# Covering a strand edge and a helix of a haloarchaeal N-acetyltransferase

The binder covers a surface of the target that combines an exposed strand edge near the N-terminus with the side of a helix. The target is an N-acetyltransferase from Halobacteriales, an enzyme of the family that transfers acetyl groups from acetyl-coenzyme A. The binder is a 69-residue miniprotein whose first strand lies along the target's strand, with its sheet reaching over the helix.

Target, N-acetyltransferase: MDRDTVTGTLRRYEPRDRDAVWHLHRTALSEAGTDPTDVPDIDDLRDVRATYLDTGGEFLVCELERNEPSKRERGERGAKRLARPASDAARESIDGQTGDIVAMGGLAVSDGDGEIPPDAGELLRIAVHPDHQRAGYGSAIVVGLEDAARERGLDRVFLWTAQRQRSAVSFYRSRGYEGTGHRTEGEYELLRFEQALDGDPVTPGVGDE

Starting binder: GTTFTLVRFKNKSGNTYDVFILKSEKDGKERAPMFYYRENENGKVEIYEYLVSKPAAEVKERLEELKSQ

Structure prediction before any mutation:
Amino acid sequence: MDRDTVTGTLRRYEPRDRDAVWHLHRTALSEAGTDPTDVPDIDDLRDVRATYLDTGGEFLVCELERNEPSKRERGERGAKRLARPASDAARESIDGQTGDIVAMGGLAVSDGDGEIPPDAGELLRIAVHPDHQRAGYGSAIVVGLEDAARERGLDRVFLWTAQRQRSAVSFYRSRGYEGTGHRTEGEYELLRFEQALDGDPVTPGVGDE
Amino acid sequence: GTTFTLVRFKNKSGNTYDVFILKSEKDGKERAPMFYYRENENGKVEIYEYLVSKPAAEVKERLEELKSQ
């Protein structure tokens, strides 16, 4: 085979993912030059189930398939893992044998009192680990969230992203999202992107060059 | 859930492709949400192709076509 192949699962967040999701969030913000501890409104990542899942939304992760050794590999026991970090959260992530979480994203829906229209869903917390960018994981998350929105009968999805995050802006434009707004919050210029869900997503026609 | 497969290769013309295939466990449909890009000498992305809800045979055929370019 003359290609690299990686497999994994696009799935709903589970409580065991909490520390990995938090780590991915911090890693993505640090790459963008933002201190994650200074970002307001991080309460949703503190309790993903209460914020996204119990409210009718969705939160997805991309988990890489664990590279399992063959049954005859070396015969080594798990005893050497006892030298791992002592942090309970780190140990649970490592000892639970969960594959790496390399991408994530949430779909928030209207709760009747918020700013999300009843016919729309908001995409939030879209992040791809820096070592795995430009490999389709962002597209997989967004496609999964659009599907989740369609399953809920929503007419459109929208999001806000910082204008200075040029890769994110280019990504949504290449997927056919339309710019629908602009605002300033603190130091950040934010762009709003939106896409209708009345069928499959519009495929950007970059061409066959 | 949905399983995914990422296929990464560089074709004969020197273009790098990341072909990401999602397969729904629910109905077996396959989608390739991001297909490929080409980076020029300045790192600018020039090509995207995005497939939505395709049969497995069509996705496989498209991969072979891209490899031959």

Every structure and outcome here is computed, not measured: models generate the interfaces, and scoring them gives the predicted effects on binding. Whether any of these designs binds in reality is unknown.

In the starting model, the binder's T2, F4, L6 and R8 pair backbone to backbone with the target's L10, G8, V6 and D4. Binder residues F20, L22 and P33 rest on the target helix around Y137, A140 and V143, while R31 forms a salt bridge with the target's D147. Each trial below starts from the incumbent, the best design so far.

## The paired strands and the helix beside them

Trial 1 makes F4T/R8V on the binder's first strand. F4 covers the target's T7, G8, T9, C62, E63, L64 and Y137, and its backbone pairs with G8. R8 contributes backbone pairing with D4. For the F4T/R8V variant, the predicted binding affinity declines, and the incumbent stays. The model gives no reliable placement for either new residue. Threonine's hydroxyl probably suits the nonpolar part of this patch less well than a fully nonpolar side chain, though R8V may share the blame.

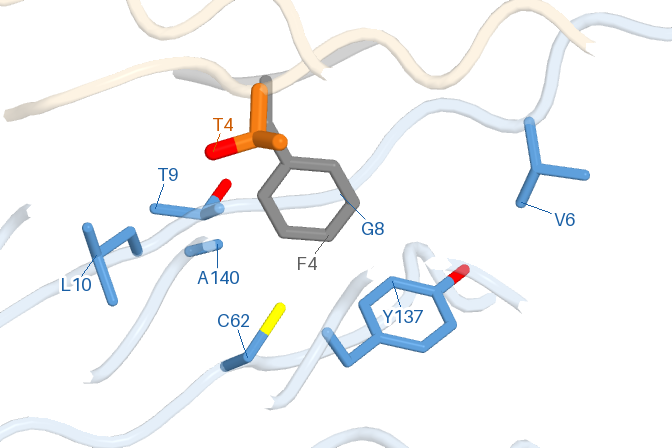
Close-up of F4T, with the old side chain in gray, the new one in orange, and target residues V6, G8, T9, L10, C62, Y137 and A140 in blue. Throughout, dashed lines are the polar contacts of just the one model drawn; the text follows the consensus of the predictions, so the two can differ.

Trial 2 moves to the third strand with R31K/Y37F. R31 bridges to the target's D147 but also sits near the like-charged R150, and Y37 lies against R134. For R31K/Y37F, predicted binding to the target is steady, so the incumbent is kept. The binder shifts in its modelled position. K31 has no lasting contact, F37 now meets A135 and G136, and F35 touches S139, while T2 no longer packs against L10. Binder residue K26 forms a salt bridge with the target's E151, which may offset the lost bridge to D147.

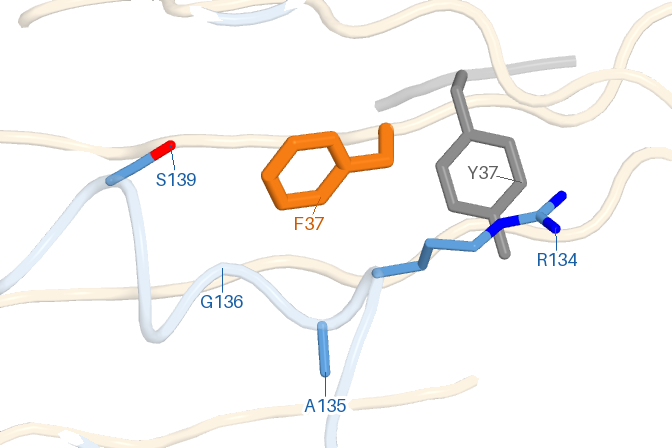
Close-up of Y37F, with target residues R134, A135, G136 and S139.

Trial 3 tests T5V/E46R. T5, on the first strand, packs against the target's T7, while E46, on the fourth, has no steady contact. The binder carrying T5V/E46R is predicted to match the incumbent, which remains in place. V5 still packs against T7, and R46 reaches V206. R31 moves away from R150, and P33 loses V143. Valine and threonine are close in size, which may be why this contact survives.

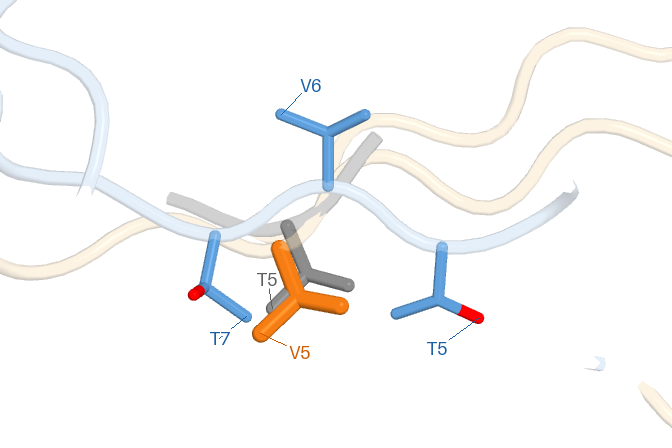
Close-up of T5V, with target residues T5, V6 and T7.

Trial 4 combines L22D/Y37F/R38K/V45L. L22, on the second strand, packs against the target's A140 and V143. Y37 lies on R134, V45 only grazes that same arginine, and R38 has no steady contact. Status of L22D/Y37F/R38K/V45L: predicted affinity diminished versus the incumbent, which stands. None of the four new residues has a dependable modelled position. A likely contributor is L22D, which brings a charge to a nonpolar patch of the helix, but the trial does not isolate it.

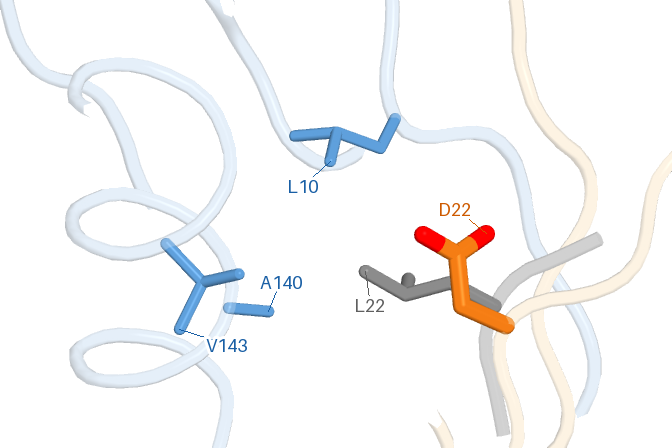
Close-up of L22D, with target residues L10, A140 and V143.

Trial 5 introduces F4Y/F20W/R31E/Y50W. F4 has the broad strand-side contacts described above, and F20 packs on the target's G136, Y137 and A140. R31 bridges to D147, and Y50 leans on P204. For the F4Y/F20W/R31E/Y50W variant, the predicted affinity declines, and the incumbent is retained. Again the model settles on no trustworthy arrangement for the new residues. R31E may contribute by replacing an attraction to D147 with a repulsion, but the effects of the larger aromatic residues cannot be separated from it.

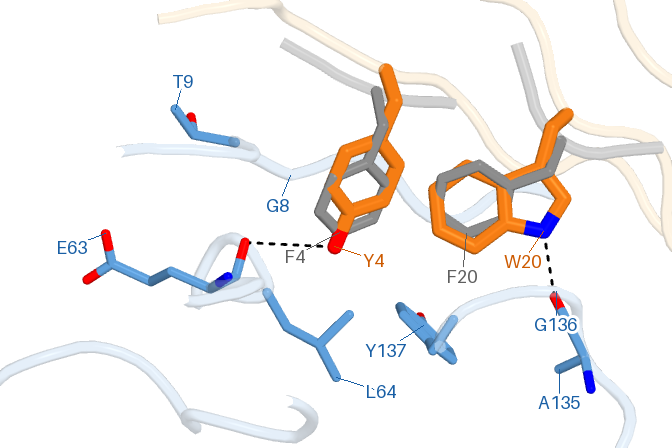
Close-up of F4Y and F20W, with target residues G8, T9, E63, L64, A135, G136 and Y137.

## The strand end and the neighboring loop

Trial 6 makes T2S/T3K/M34W/V52W. T2 pairs with the target's L10 through its backbone and also packs on it. T3 sits at the margin of G8 and T9, M34 at the margin of S139, and V52, in a binder loop, packs on P201. For T2S/T3K/M34W/V52W, predicted binding holds level with the incumbent, which is not replaced. S2 keeps the backbone pairing but loses the packing, K3 hydrogen-bonds to T9, W34 finds no steady partner, and W52 covers V143 and P201. K26 packs on E151 and forms a salt bridge with it, whereas L22 loses A140 and V143, and R31 is no longer near R150. These gains and losses may roughly cancel.

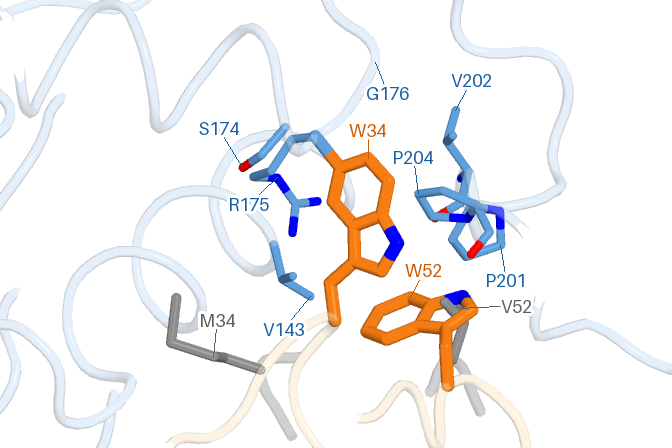
Close-up of V52W and M34W, with target residues V143, S174, R175, G176, P201, V202 and P204.

Trial 7 returns to the first strand with F4T/L6W. F4 again covers the patch from T7 to Y137 and pairs with G8. L6 pairs with the target's V6 through its backbone and packs on A135 and Y137. The F4T/L6W binder is predicted to underperform the incumbent, which stays. Neither substitution yields a credible modelled placement. Threonine's polarity at position 4 is again a plausible cause, but the bulkier W6 could matter as much.

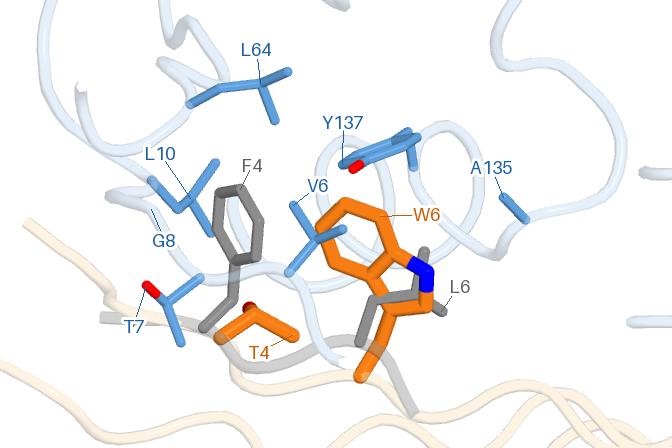
Close-up of F4T and L6W, with the variant laid onto the earlier design's pose and target residues V6, T7, G8, L10, L64, A135 and Y137.

## The helix face and its flanks

Trial 8 makes F20L/K67E. F20 packs on the target's G136, Y137 and A140, while K67, on the binder's helix, has no steady contact. Status of F20L/K67E: predicted affinity improved over the incumbent, so this design takes its place. L20 keeps G136 and A140 but gives up Y137. E67 packs on M1 and R3 and forms a salt bridge with R3. The pose shifts, F35 gains S139, and R31 moves away from R150. The opposite charges of E67 and R3 offer a likely reason, although F20L could also contribute.

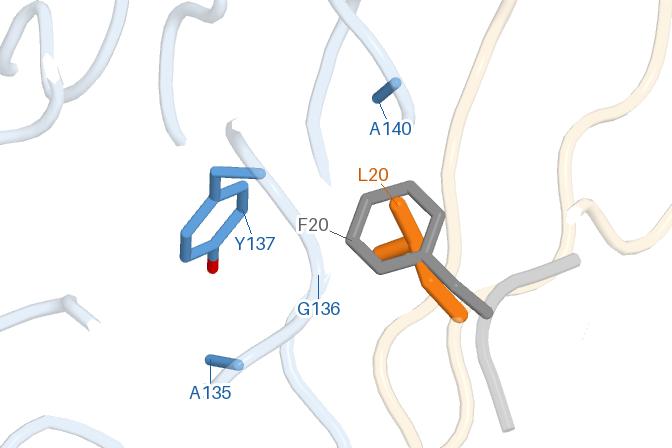
Close-up of F20L, with target residues A135, G136, Y137 and A140.

Trial 9 tests P33M alone. In the new incumbent, P33 on the third strand makes only a marginal contact with the target's S139. For the P33M variant, the predicted binding affinity improves, and the mutation is carried forward. M33 packs on V143, and V52 gains a contact with T203. Methionine's longer nonpolar side chain probably covers the helix better than proline does.

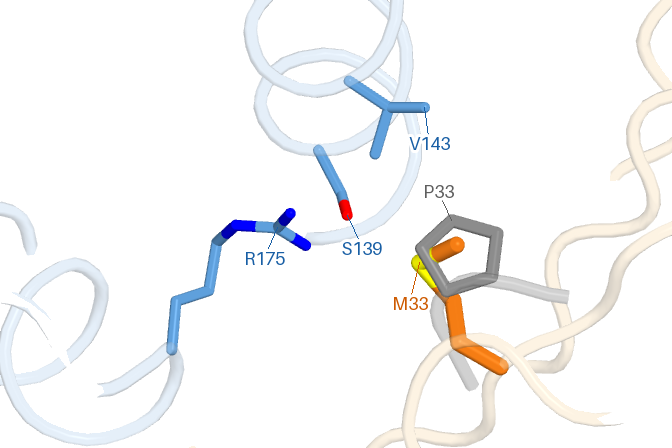
Close-up of P33M, with target residues S139, V143 and R175.

Trial 10 changes the fourth strand with I47V/E49M. Neither I47 nor E49 has a steady target contact. For I47V/E49M, predicted binding is higher, and both mutations enter the incumbent. V47 comes to the edge of A135 and S167, while M49 packs on S167, S170, F171 and S174, a second target helix. F4 gains E63, L22 regains A140, and R31 again lies near R150, while V52 loses T203. Replacing a charged side chain with a nonpolar one beside F171 is a reasonable explanation, with I47V's share unknown.

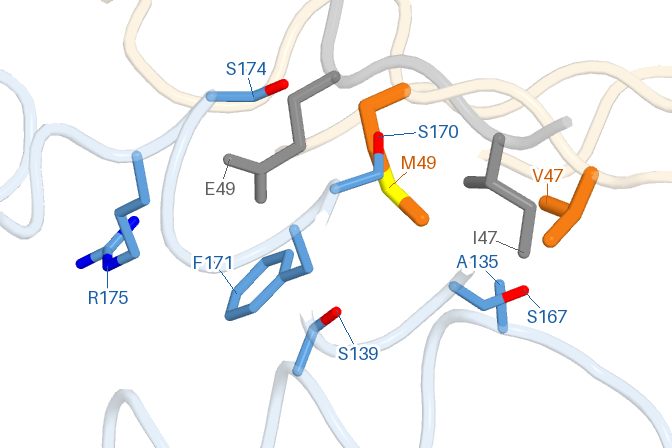
Close-up of E49M and I47V, with target residues A135, S139, S167, S170, F171, S174 and R175.

Trial 11 makes L20F/R31T. L20 now packs on the target's G136, S139 and A140. R31 touches V143, bridges to D147 and sits near R150. The L20F/R31T binder is predicted to fall far short of the incumbent, which is unchanged. F20 trades S139 for Y137, and T31 has no steady contact. M33 packs on V143 and F35 on S139, but T2 loses its packing on L10, F4 loses E63, and D18 loses a salt bridge with R134. Uncharged T31 cannot replace the attraction to D147, a probable part of the large drop; L20F may add to it.

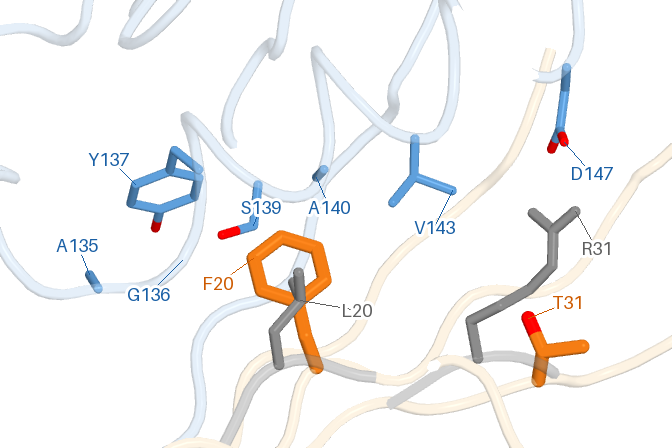
Close-up of L20F and R31T, with target residues A135, G136, Y137, S139, A140, V143 and D147.

## The first strand and the charged rim

Trial 12 combines F4V/R8W/D18E/R31K. F4 retains its broad patch and its pairing with G8. R8 pairs with D4 and packs on R134 despite their like charges, D18 bridges to R134, and R31 bridges to D147. Status of F4V/R8W/D18E/R31K: predicted affinity improved over the incumbent, and all four mutations are carried forward. V4 keeps the G8 pairing and packs on G8, T9, L10 and C62. W8 keeps its pairing and packs on D4 and R134. E18 packs on R134 and its side chain hydrogen-bonds to the backbone of A135 and G136, while K31 preserves the bridge to D147. Removing the like charge at position 8 may help, but the trial cannot apportion credit.

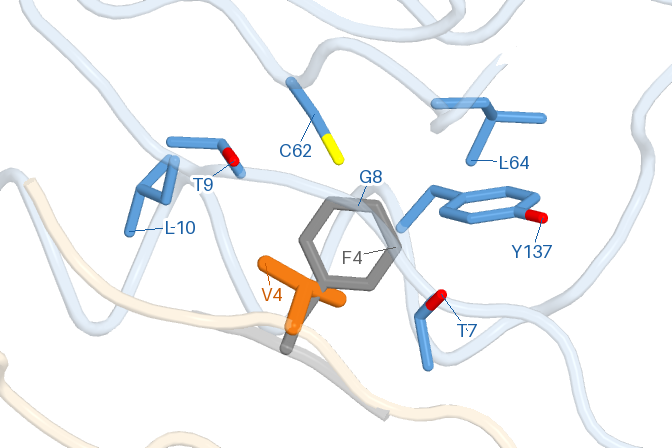
Close-up of F4V, with target residues T7, G8, T9, L10, C62, L64 and Y137.

Trial 13 tests V4F/K31R. V4 has the compact contacts just described, and K31 bridges to D147 near R150. For the V4F/K31R variant, the predicted affinity declines, and the incumbent remains. F4 regains T7, E63, L64 and Y137, and R31 keeps the bridge. F35 also gains S139, yet M33 loses F171 and R175, and M49 loses S170. The wider contact at position 4 does not explain the decline; the losses elsewhere may.

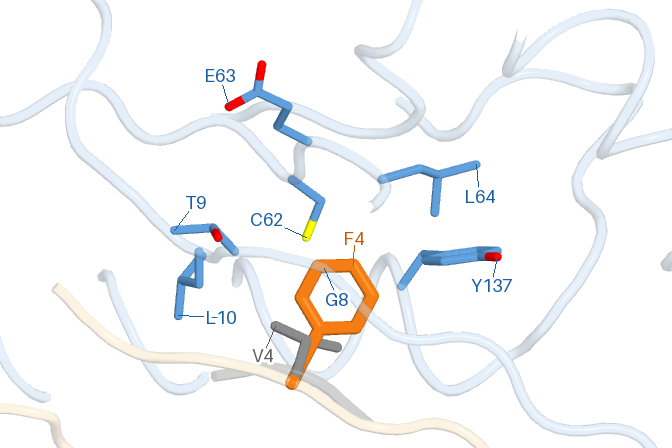
Close-up of V4F, with target residues G8, T9, L10, C62, E63, L64 and Y137.

## The loop by R175 and the third strand

Trial 14 makes T2Q/F35S/V52E/S53K. T2 pairs with and packs on the target's L10, and F35 packs on A135, G136 and F171. V52 packs on F171, S174 and R175, and its backbone hydrogen-bonds to R175. The side chain of S53 hydrogen-bonds to the backbone of R175. For T2Q/F35S/V52E/S53K, predicted binding is much lower, and the incumbent holds. Q2 keeps its contacts, S35 only skims A135, E52 has no steady partner, and K53 packs on V202. V7 gains T5, M33 exchanges F171 and R175 for V143, and Y37 hydrogen-bonds to R134 instead of the backbone of A135. Small, polar S35 cannot replace the aromatic surface against F171, a likely factor among several.

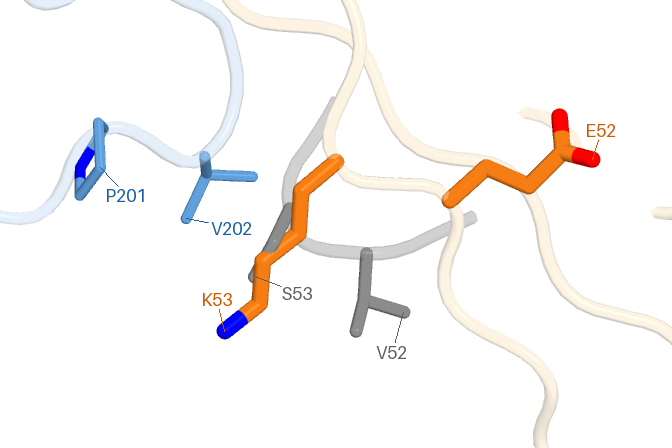
Close-up of S53K and V52E, with the old binder laid onto the new pose and target residues P201 and V202.

Trial 15 tests W8R/S53D. W8 pairs with D4 and packs on D4 and R134, and the side chain of S53 holds the backbone of R175. The W8R/S53D binder is predicted to underperform the incumbent, which stays. R8 keeps the pairing with D4 and packs on R134, while D53 forms a salt bridge with R175. E64 also bridges to R3, and E67 packs on R3, but M33 loses F171 and R175, and M49 loses S170. The like charges of R8 and R134 may weigh against the variant, though S53D changes too.

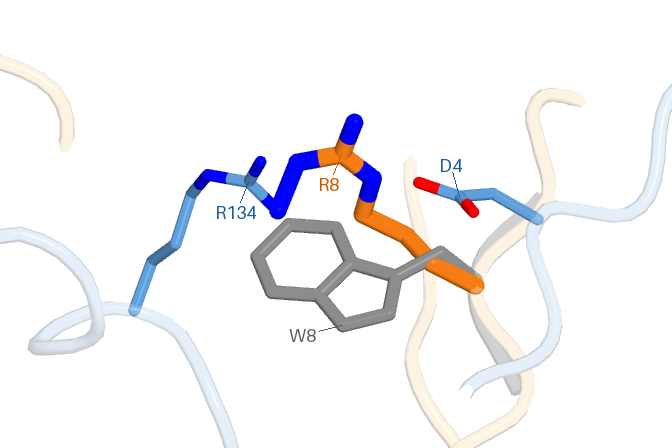
Close-up of W8R, with target residues D4 and R134.

Trial 16 makes F35I alone. F35 packs on the target's A135, G136 and F171. Status of F35I: predicted affinity diminished versus the incumbent, which is kept. I35 touches only A135. M33 gains S139, and Y36 and M49 reach V206, but L20 loses G136, M33 loses R175, and M49 loses S170. Isoleucine lacks the flat aromatic surface of phenylalanine, which probably explains the lost contact with F171.

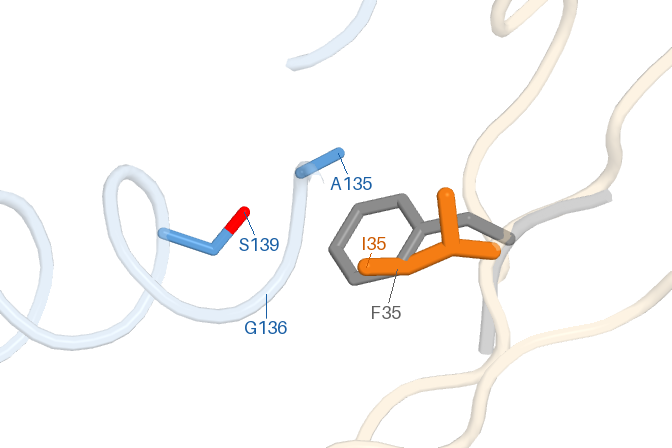
Close-up of F35I, with the old binder laid onto the new pose and target residues A135, G136 and S139.

## What this surface asks of a binder

The overall best is the design from trial 12, which carries F4V, R8W, D18E, F20L, R31K, P33M, I47V, E49M and K67E. It is predicted to bind far better than the starting design, with a confidently modelled interface.

Final binder: GTTVTLVWFKNKSGNTYEVLILKSEKDGKEKAMMFYYRENENGKVEVYMYLVSKPAAEVKERLEELESQ

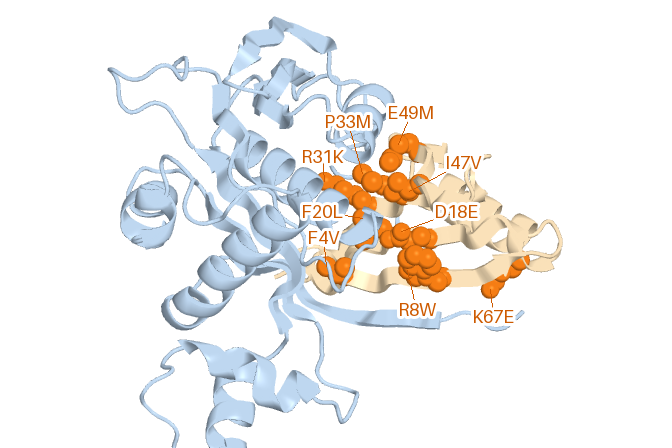
The whole final complex, with the target in pale blue, the binder in pale orange, and side chains that differ from the start as orange spheres.

The predictions favor a first strand that pairs with the target's D4 to L10. Position 4 appears to need a nonpolar side chain: valine is in the best design, phenylalanine served earlier, and threonine and tyrosine appear only in weaker combinations. At position 8, tryptophan beside R134 looks preferable to arginine, though other mutations accompany each comparison.

Over the helix, leucine suits positions 20 and 22, with the caution that neither is tested alone. Methionine at 33 and phenylalanine at 35 have firmer support, each from a single-mutation trial. Methionine at 49 extends the nonpolar cover toward F171, although it arrives with I47V.

Charge should complement the target. Lysine or arginine at 31 can face D147, and glutamate at 67 can face R3; glutamate at 18 can reach R134 and the nearby backbone. The predictions advise against an acidic residue at 22 or 31, or a small polar one at 35, while leaving some doubt where mutations were combined. V52 and S53 are best left alone near R175, since changes to them bring no predicted gain.